# Designing an antibody Fv against a MafI family immunity protein

The target is a MafI family immunity protein from Sphingobacterium: MDFEEVNRILFFTKKENIIINTLKSLLSNALLLGVKMECKLIVEEYIKYNEFGLAFEHIVYELGENDIRITNEFYFDLKKIADLMEINEDEYRPMLLKLIS

The starting Fv, numbered sequentially along each chain: VH: DVQLQESGPSLVKPSQTLSLTCSVTGDPILAPIWSWIRKFPGNRLEYMGYVNPQGIARYNPSLKSRISITRDTSKNQYYLDLNSVTTEDTATYYCANRPLRYWGQGTLVTVSA VL: DIVLTQSPATLSVTPGNSVSLSCRASQSVGSNVHWYQQKSHESPRLLIKAASSLESGIPSRFSGSGSGTDFTLSINSVETEDFGMYFCQQSGYGTTTFGGGTKLEIK

Modelled complex:
């Protein structure tokens, strides 16, 4: 295994760990806002399978489906993980802006 | 646990629409996304697409002009329609959740005149 | 699309011996590779998720390793029920894709 391959492996492992930890934090905050236990179990399953996009999408879906009010700060934190994962803001912004109180 | 069963015709003529149903039983509350996959003769697997909880489908681009994946939540059924089939669409078709943990038994569909 | 190349295409082994199956991605997929077994007349069965995590109910003789582009499924002390097809799969970059498979057969 050459040096460049080792560096690429280490870089992607760190990014995945950042995404995992940030998604877990986002989920924890969503649960405090009132998202159901079923959402927790679904999102944790997606994280275990490295389906990080689906994990994010499901949190957004549950917030909207249950009309969960969020703060501007929560929206900004959500946007940070979306940008890290290269998710287009058009995928979530129209729904989530309606939830800001 | 979740159980899946594919149903539909085993023989379809070229140029017709292949239509399959996936019936889901058990406790699917923790599996909100459902997929279709097919296995060609020669053991090549192709992911066809999925439908999410909002009813929005996402498709393999190679099939985009011919495929439709839909659902009926009141029946816990998921549907595959593949238009304008040719003999190259002969395959075993599976439904599965995503992330592909639960799979149906598979149904062989032969496209022949 | 990300191409997954599995090798060898066929692997003959005497029960009791150990084997390793290779899956190489055309570009880095991080740890986003999963391994499936499919025996004749059966549905695919998930063995390993996220490169190295053993699925519940799968014997501990199965293990996975790798990250980036090179992934390995290892079977320690192959048993007669292990013969069949093995597929790797990636999801998370574009369209979900599968490798071409490795047939594990009795020597």
């Amino acid at each position: 295994m050459d040096f460049e391959e080792v560096n690429r492996i280490l870089f992607f492992t760190k990014k995945e760990n950042i995404i995992i930890n940030t998604l877990k934090s986002l989920l924890s905050n969503a649960l405090l806002l009132g998202v159901k236990m079923e959402c927790k179990l679904i999102v944790e399953e997606y994280i275990k399978y490295n389906e990080f996009g689906l994990a994010f999408e499901h949190i957004v879906y549950e917030l909207g489906e249950n009309d969960i009010r969020i703060t501007n700060e929560f929206y900004f934190d959500l946007k940070k993980i979306a940008d890290l994962m290269e998710i287009n803001e058009d995928e979530y912004r129209p729904m989530l802006l309606k939830l800001i109180s | 646990d979740v159980q899946l069963q594919e149903s539909g015709p085993s023989l379809v003529k070229p140029s017709q629409t292949l239509s399959l149903t996936c019936s889901v039983t058990g406790d699917p509350i923790l599996a909100p996304i459902w997929s279709w996959i097919r296995k060609f003769p020669g053991n090549r697997l192709e992911y066809m697409g999925y439908v999410n909880p909002q009813g929005i489908a996402r498709y393999n681009p190679s099939l985009k002009s011919r495929i439709s994946i839909t659902r009926d939540t009141s029946k816990n059924q998921y549907y595959l329609d593949l238009n304008s089939v040719t003999t190259e669409d002969t395959a075993t078709y599976y439904c599965a959740n995503r992330p592909l943990r639960y799979w149906g038994q598979g149904t062989l569909v032969t496209v022949s005149a | 699309d990300i191409v997954l190349t599995q090798s060898p295409a066929t692997l003959s082994v005497t029960p009791g011996n150990s084997v390793s199956l290779s899956c190489r991605a055309s570009q880095s997929v991080g740890s986003n590779v999963h391994w499936y077994q499919q025996k004749s007349h059966e549905s695919p069965r998930l063995l390993i998720k996220a490169a190295s995590s053993l699925e519940s109910g799968i014997p501990s003789r199965f293990s996975g390793s790798g990250s980036g582009t090179d992934f390995t499924l290892s079977i320690n002390s192959v048993e007669t029920e292990d013969f069949g097809m093995y597929f790797c799969q990636q999801s998370g970059y574009g369209t979900t894709t599968f490798g071409g498979g490795t047939k594990l057969e009795i020597k």

Every structure and change in binding here is a computed prediction, unconfirmed by measurement.

## 1. VH 33 and 53

Problem: VH Ile33 rests on target Leu54, and VH Pro53 on target Tyr61. Do glutamate in place of Ile33 and glycine in place of Pro53 make the binder less effective?

Solution: Yes, the prediction is less effective. Glu33 lies near target Glu57, where like charges probably repel, and Gly53 hardly reaches Tyr61. The binder moves, pulling VH Leu30 off target Glu38, Leu41 and Ile42.

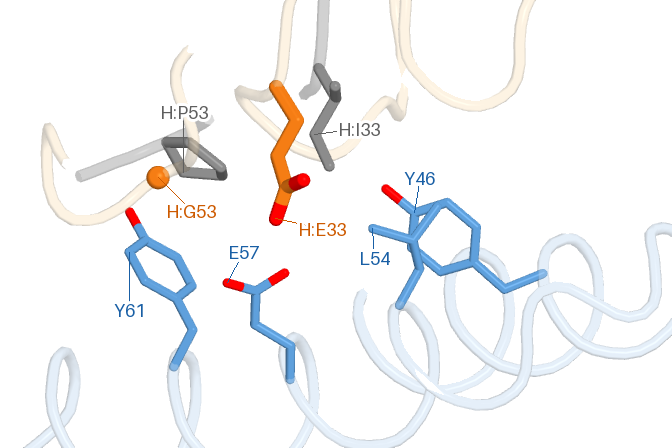
Glutamate at VH 33 and glycine at VH 53 near target Leu54, Glu57 and Tyr61, with old side chains gray, new ones orange and target residues blue. Each close-up shows one of several predicted models, with close polar atoms joined by dashes; the text follows the consensus of the predictions, so the two can differ.

## 2. VH 28, 29, 54 and 98

Problem: VH takes threonine in place of Pro28, serine in place of Ile29, arginine in place of Gln54 and proline in place of Arg98. Pro28 has no steady partner, Ile29 touches target Glu38, Gln54 touches target Tyr61, and Arg98 contacts target Leu54 and salt-bridges to target Glu51. What happens to affinity?

Solution: Predicted affinity falls sharply. No reliable complex emerges, so contacts cannot explain the loss.

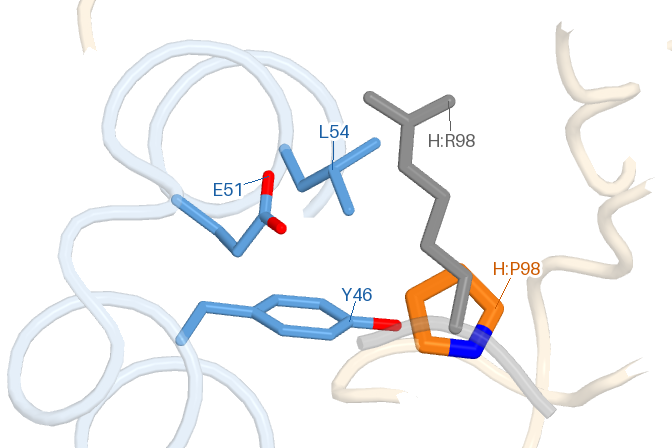
Proline at VH 98, with target Tyr46, Glu51 and Leu54.

## 3. VL 49

Problem: VL Lys49, a framework residue, leans on target Tyr49. Would you expect isoleucine in place of Lys49 to help engagement?

Solution: Yes, it is predicted to help, and this design becomes the template. Ile49 touches both target Lys48 and Tyr49, although VL Glu55 loses its hydrogen bond to that tyrosine. An uncharged side chain plausibly sits more comfortably beside Lys48 in this setting.

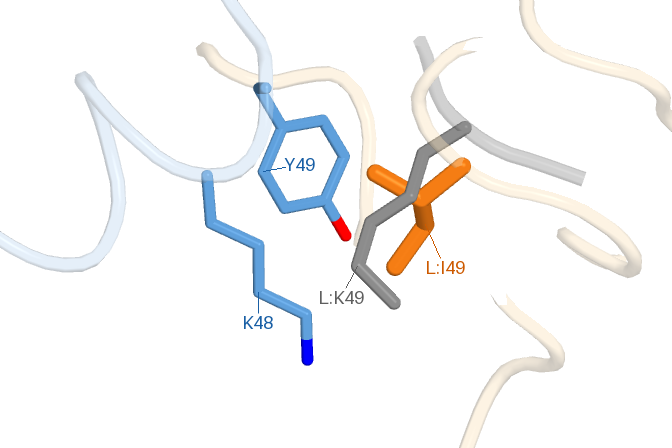
Isoleucine at VL 49 beside target Lys48 and Tyr49.

## 4. VH 33

Problem: VH Ile33, in CDR-H1, contacts target Leu54. With tyrosine in place of Ile33, how would the binder fare against the template?

Solution: Likely worse, by prediction. The larger ring reaches target Tyr46, Leu54, Glu57 and His58, hydrogen-bonding to the histidine. However, VL Asn32 and Ser91 lose hydrogen bonds to target Asn50 and Glu51, so gains on VH may come at VL's expense.

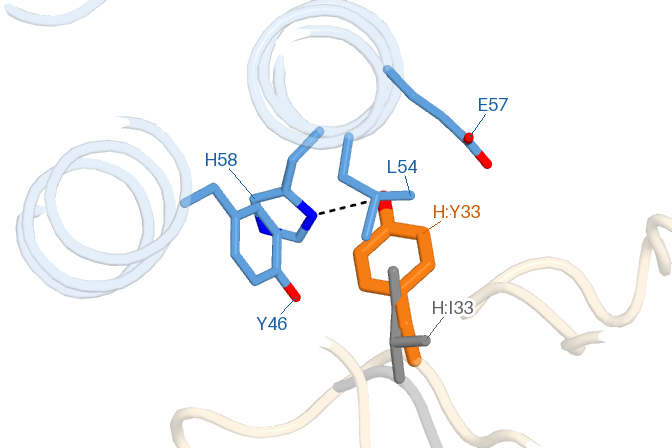
Tyrosine at VH 33 among target Tyr46, Leu54, Glu57 and His58.

## 5. VH 98 and VL 94

Problem: VH Arg98 pairs with target Glu51 and touches target Leu54, while VL Gly94 has no steady contact. Do proline in place of Arg98 and arginine in place of Gly94 weaken binding?

Solution: Yes, modelled binding is much weaker. Arg94 bridges to target Glu57 and Glu91, but Pro98 keeps only Leu54, VH Pro99 leaves target Tyr46, and VH Leu30 leaves target Glu38 and Leu41. This wider loosening may outweigh the new bridges.

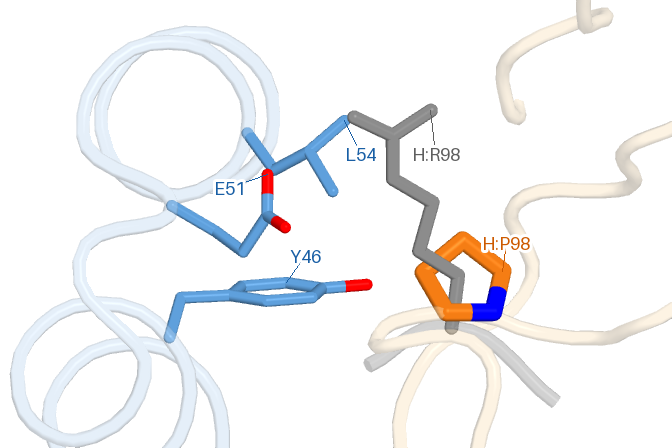
Proline at VH 98 near target Tyr46, Glu51 and Leu54.

## 6. VH 53 and VL 93

Problem: VH Pro53 lies against target Tyr61, and VL Tyr93 against target Phe12. What do glycine in place of Pro53 and valine in place of Tyr93 do to affinity?

Solution: They lower predicted affinity greatly. Gly53 only grazes Tyr61, and Val93 finds no lasting partner. Both swaps remove a ring from beside an aromatic side chain, probably sacrificing nonpolar contact.

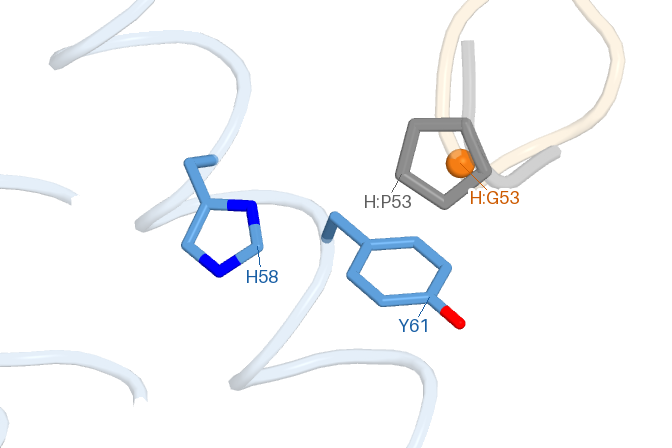
Glycine at VH 53, with target His58 and Tyr61.

## 7. VH 30, 33, 58 and 99

Problem: VH takes methionine in place of Leu30, tyrosine in place of Ile33, asparagine in place of Arg58 and leucine in place of Pro99. On the target, Leu30 covers Glu38, Leu41 and Ile42, Ile33 meets Leu54, Arg58 pairs with Glu91, and Pro99 touches Tyr46 and Tyr49. Would you expect these swaps to help?

Solution: No, they are predicted to hinder engagement severely. The binder finds no dependable placement, leaving the cause unresolved.

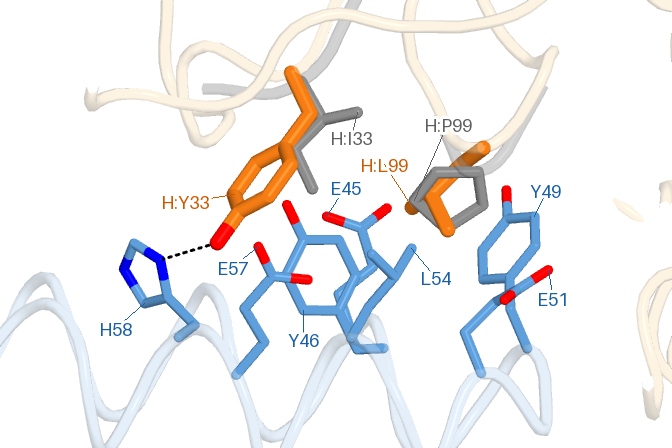
Leucine at VH 99 and tyrosine at VH 33, with target Tyr46, Tyr49, Leu54 and His58.

## 8. VH 32, 54 and 97, and VL 55

Problem: VH takes valine in place of Pro32, tyrosine in place of Gln54 and arginine in place of Asn97; VL takes valine in place of Glu55. On the target, Pro32 contacts Ile42 and His58, Gln54 meets Tyr61, Asn97 brushes Glu45, and Glu55 brushes Tyr49. How would this design compare with the template?

Solution: It is predicted to fare far worse. Tyr54 adds target Glu62 and Glu65, and Arg97 bridges to Glu45, but VH Arg101 loses its own bridge there. Val32 merely skims target Tyr46, and Val55 has no steady contact. The gains seem to displace existing interactions.

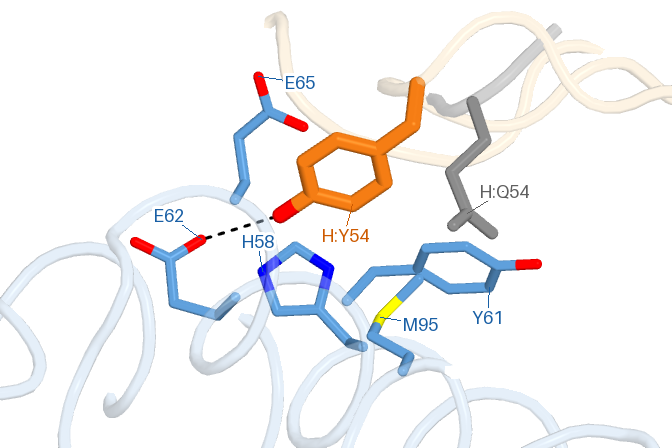
Tyrosine at VH 54 near target Tyr61, Glu62 and Glu65.

## 9. VH 58 and VL 30

Problem: VH Arg58 salt-bridges to target Glu91, and VL Gly30 grazes target Phe12 and Glu16. Do isoleucine in place of Arg58 and alanine in place of Gly30 make the binder less effective?

Solution: Yes, according to the prediction. Ile58 cannot form the bridge, Ala30 only brushes Glu16, and VL Ser31 loses its backbone hydrogen bond to that glutamate. Either polar loss could contribute.

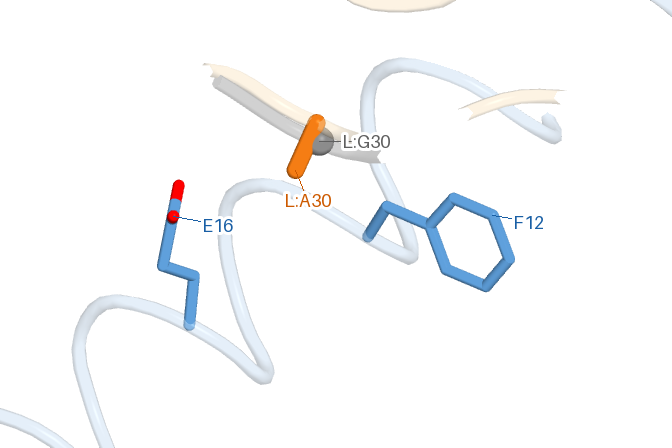
Alanine at VL 30 near target Phe12 and Glu16.

## 10. VH 29, 58 and 98, and VL 93

Problem: VH takes phenylalanine in place of Ile29, lysine in place of Arg58 and tyrosine in place of Arg98; VL takes arginine in place of Tyr93. The old residues contact, respectively, target Glu38, Glu91, Glu51 with Leu54, and Phe12. What happens to affinity?

Solution: Computed affinity drops. Tyr98 retains Leu54 and hydrogen-bonds to Glu51, but the other new residues make no steady contact. Lys58 keeps the charge yet misses Glu91, suggesting that arginine's reach matters.

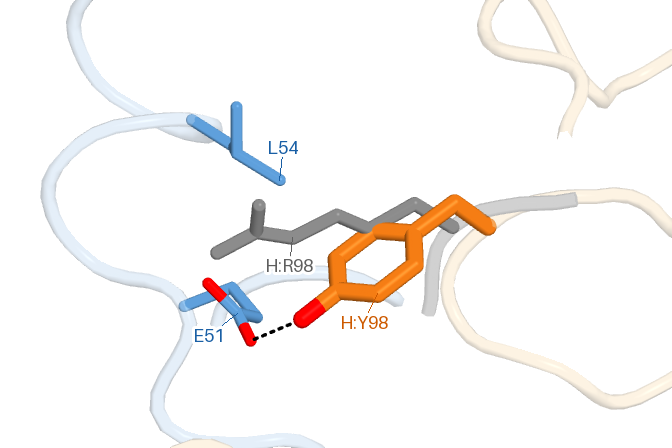
Tyrosine at VH 98 beside target Glu51 and Leu54.

## 11. VH 54 and VL 49

Problem: VH Gln54 touches target Tyr61, and VL Ile49 touches target Lys48 and Tyr49. Would you expect lysine in place of each to help?

Solution: No, the swaps are expected to hinder engagement. VH Lys54 keeps Tyr61, while VL Lys49 keeps the target's Tyr49 but lets go of Lys48. That reverses the gain of design 3 and may explain the decline, though Lys54 could share responsibility.

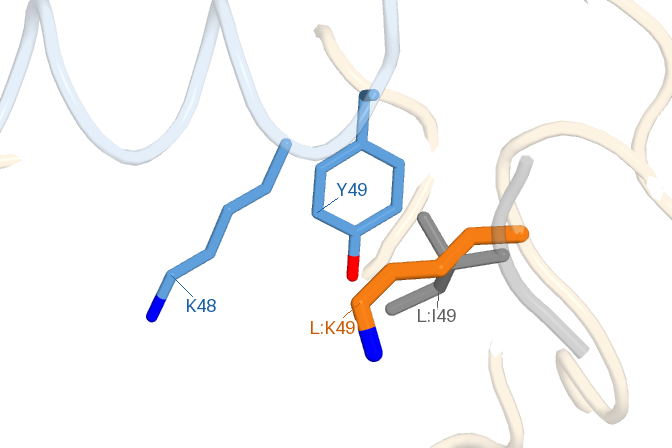
Lysine at VL 49 near target Lys48 and Tyr49.

## 12. VL 94

Problem: VL Gly94, in CDR-L3, has no lasting partner. With arginine in place of Gly94, how would the binder fare?

Solution: About on par with the template, by prediction, so the swap is not kept. Arg94 bridges to target Glu91, but VL Asn32 and His34 lose contact with target Asn50 and Tyr49. Gains and losses apparently cancel.

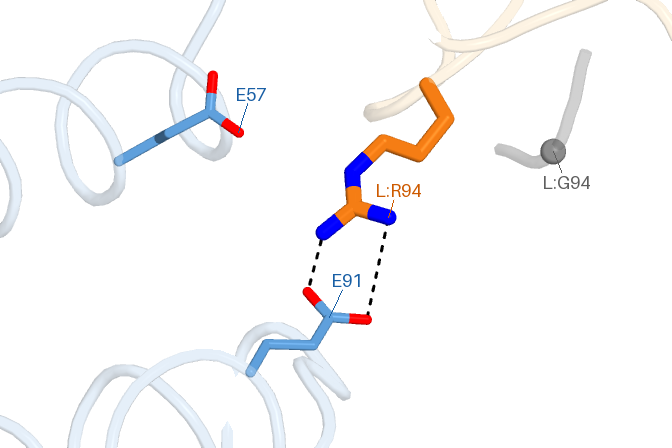
Arginine at VL 94 near target Glu57 and Glu91, with the old binder laid onto the new pose.

## 13. VH 33 and VL 94

Problem: VH Ile33 touches target Leu54, and VL Gly94 makes no steady contact. Do tyrosine in place of Ile33 and arginine in place of Gly94 together weaken binding?

Solution: No, predicted binding strengthens, and this becomes the template. Tyr33 again reaches target Tyr46, Leu54, Glu57 and His58, while VH Tyr50 and Asn52 hydrogen-bond to Glu57. Arg94 pairs with target Glu91 and rests against target Ile87. Neither swap helps alone; perhaps the arginine steadies VL while the tyrosine settles in.

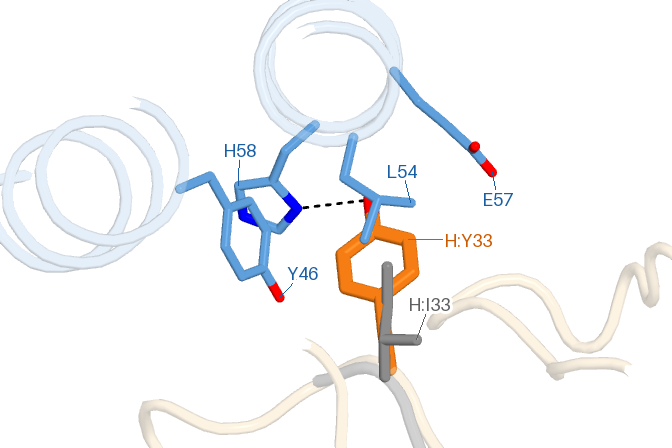
Tyrosine at VH 33 with target Tyr46, Leu54, Glu57 and His58.

## 14. VH 33 and 98

Problem: VH Tyr33 nestles among target Tyr46, Leu54, Glu57 and His58, and VH Arg98 contacts target Glu51 and Leu54. What do arginine in place of Tyr33 and proline in place of Arg98 do to affinity?

Solution: Predicted affinity falls steeply, and no trustworthy complex forms. Losing the aromatic ring may matter, but no contacts are available to show it.

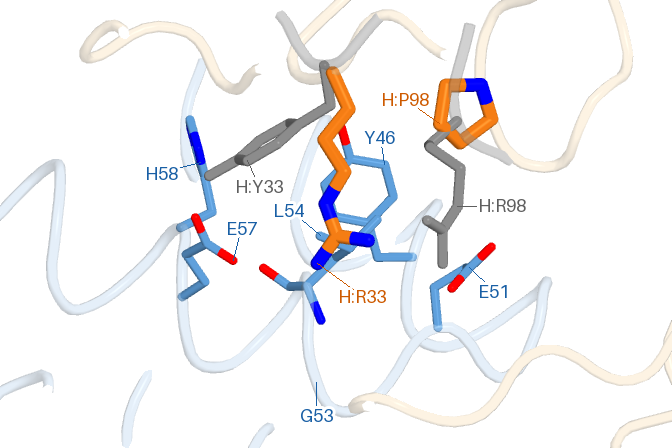
Arginine at VH 33 and proline at VH 98 near target Glu51, Leu54 and His58, with the variant laid onto the earlier design's pose.

## 15. VH 34, 54 and 98, and VL 49

Problem: VH takes leucine in place of Trp34, serine in place of Gln54 and proline in place of Arg98; VL takes lysine in place of Ile49. Trp34 has no steady target contact, Gln54 meets target Tyr61, Arg98 contacts target Glu51 and Leu54, and Ile49 touches target Tyr49. Would you expect these swaps to help?

Solution: Yes, they are predicted to help, and all are kept. Ser54 retains Tyr61, Pro98 retains Leu54, Leu34 stays off the target, and VH Pro99 gains target Glu45. Yet the Glu51 bridge disappears, and VL Lys49 lies against the like-charged target Lys48. The contacts do not explain the improvement, and no single swap can be credited.

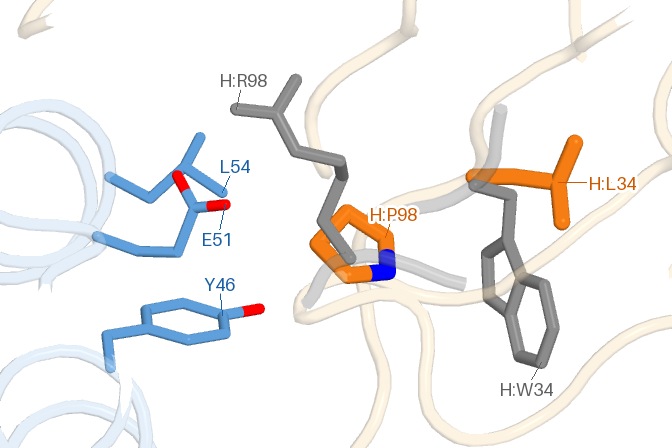
Proline at VH 98 and leucine at VH 34, with target Tyr46, Glu51 and Leu54.

## What the predictions favor

Design 15 is the best overall, predicted to bind far better than the start. It carries VH Tyr33, Leu34, Ser54 and Pro98, and VL Arg94, with VL Lys49 restored.

Its sequence: VH: DVQLQESGPSLVKPSQTLSLTCSVTGDPILAPYLSWIRKFPGNRLEYMGYVNPSGIARYNPSLKSRISITRDTSKNQYYLDLNSVTTEDTATYYCANPPLRYWGQGTLVTVSA VL: DIVLTQSPATLSVTPGNSVSLSCRASQSVGSNVHWYQQKSHESPRLLIKAASSLESGIPSRFSGSGSGTDFTLSINSVETEDFGMYFCQQSGYRTTTFGGGTKLEIK

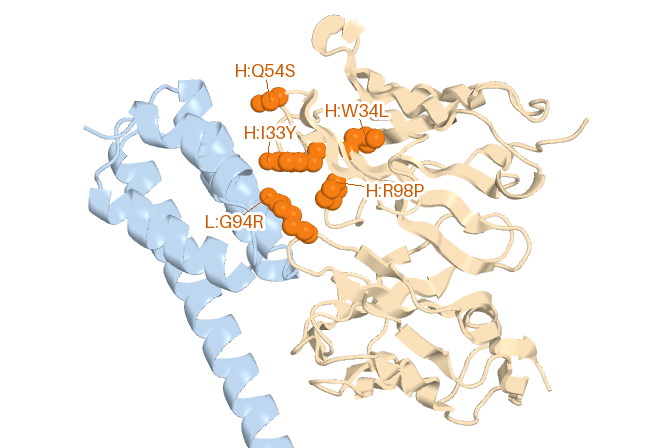
The final complex, with the target pale blue, the binder pale orange and side chains that differ from the start as orange spheres.

The predictions favor rings and nonpolar side chains along the target's helices: VH Leu30 on Leu41 and Ile42, VH Pro53 on Tyr61, VH Pro99 on Tyr46 and Tyr49, and VL Tyr93 among Ile19, Phe52 and Met85. VH Tyr33 suits target Leu54 and His58, but helps only alongside VL Arg94.

The target's acids favor arginines and hydrogen-bond donors: VH Arg58 and VL Arg94 for Glu91, VH Arg101 for Glu45, and VH Tyr50 and Asn52 for Glu57.

The predictions discourage charge at VH 33, glycine at VH 53, and replacing VH Arg58 or VL Tyr93, though these were only tried with other swaps. VH 98 and VL 49 depend on context, so they are best judged together with the rest of the design.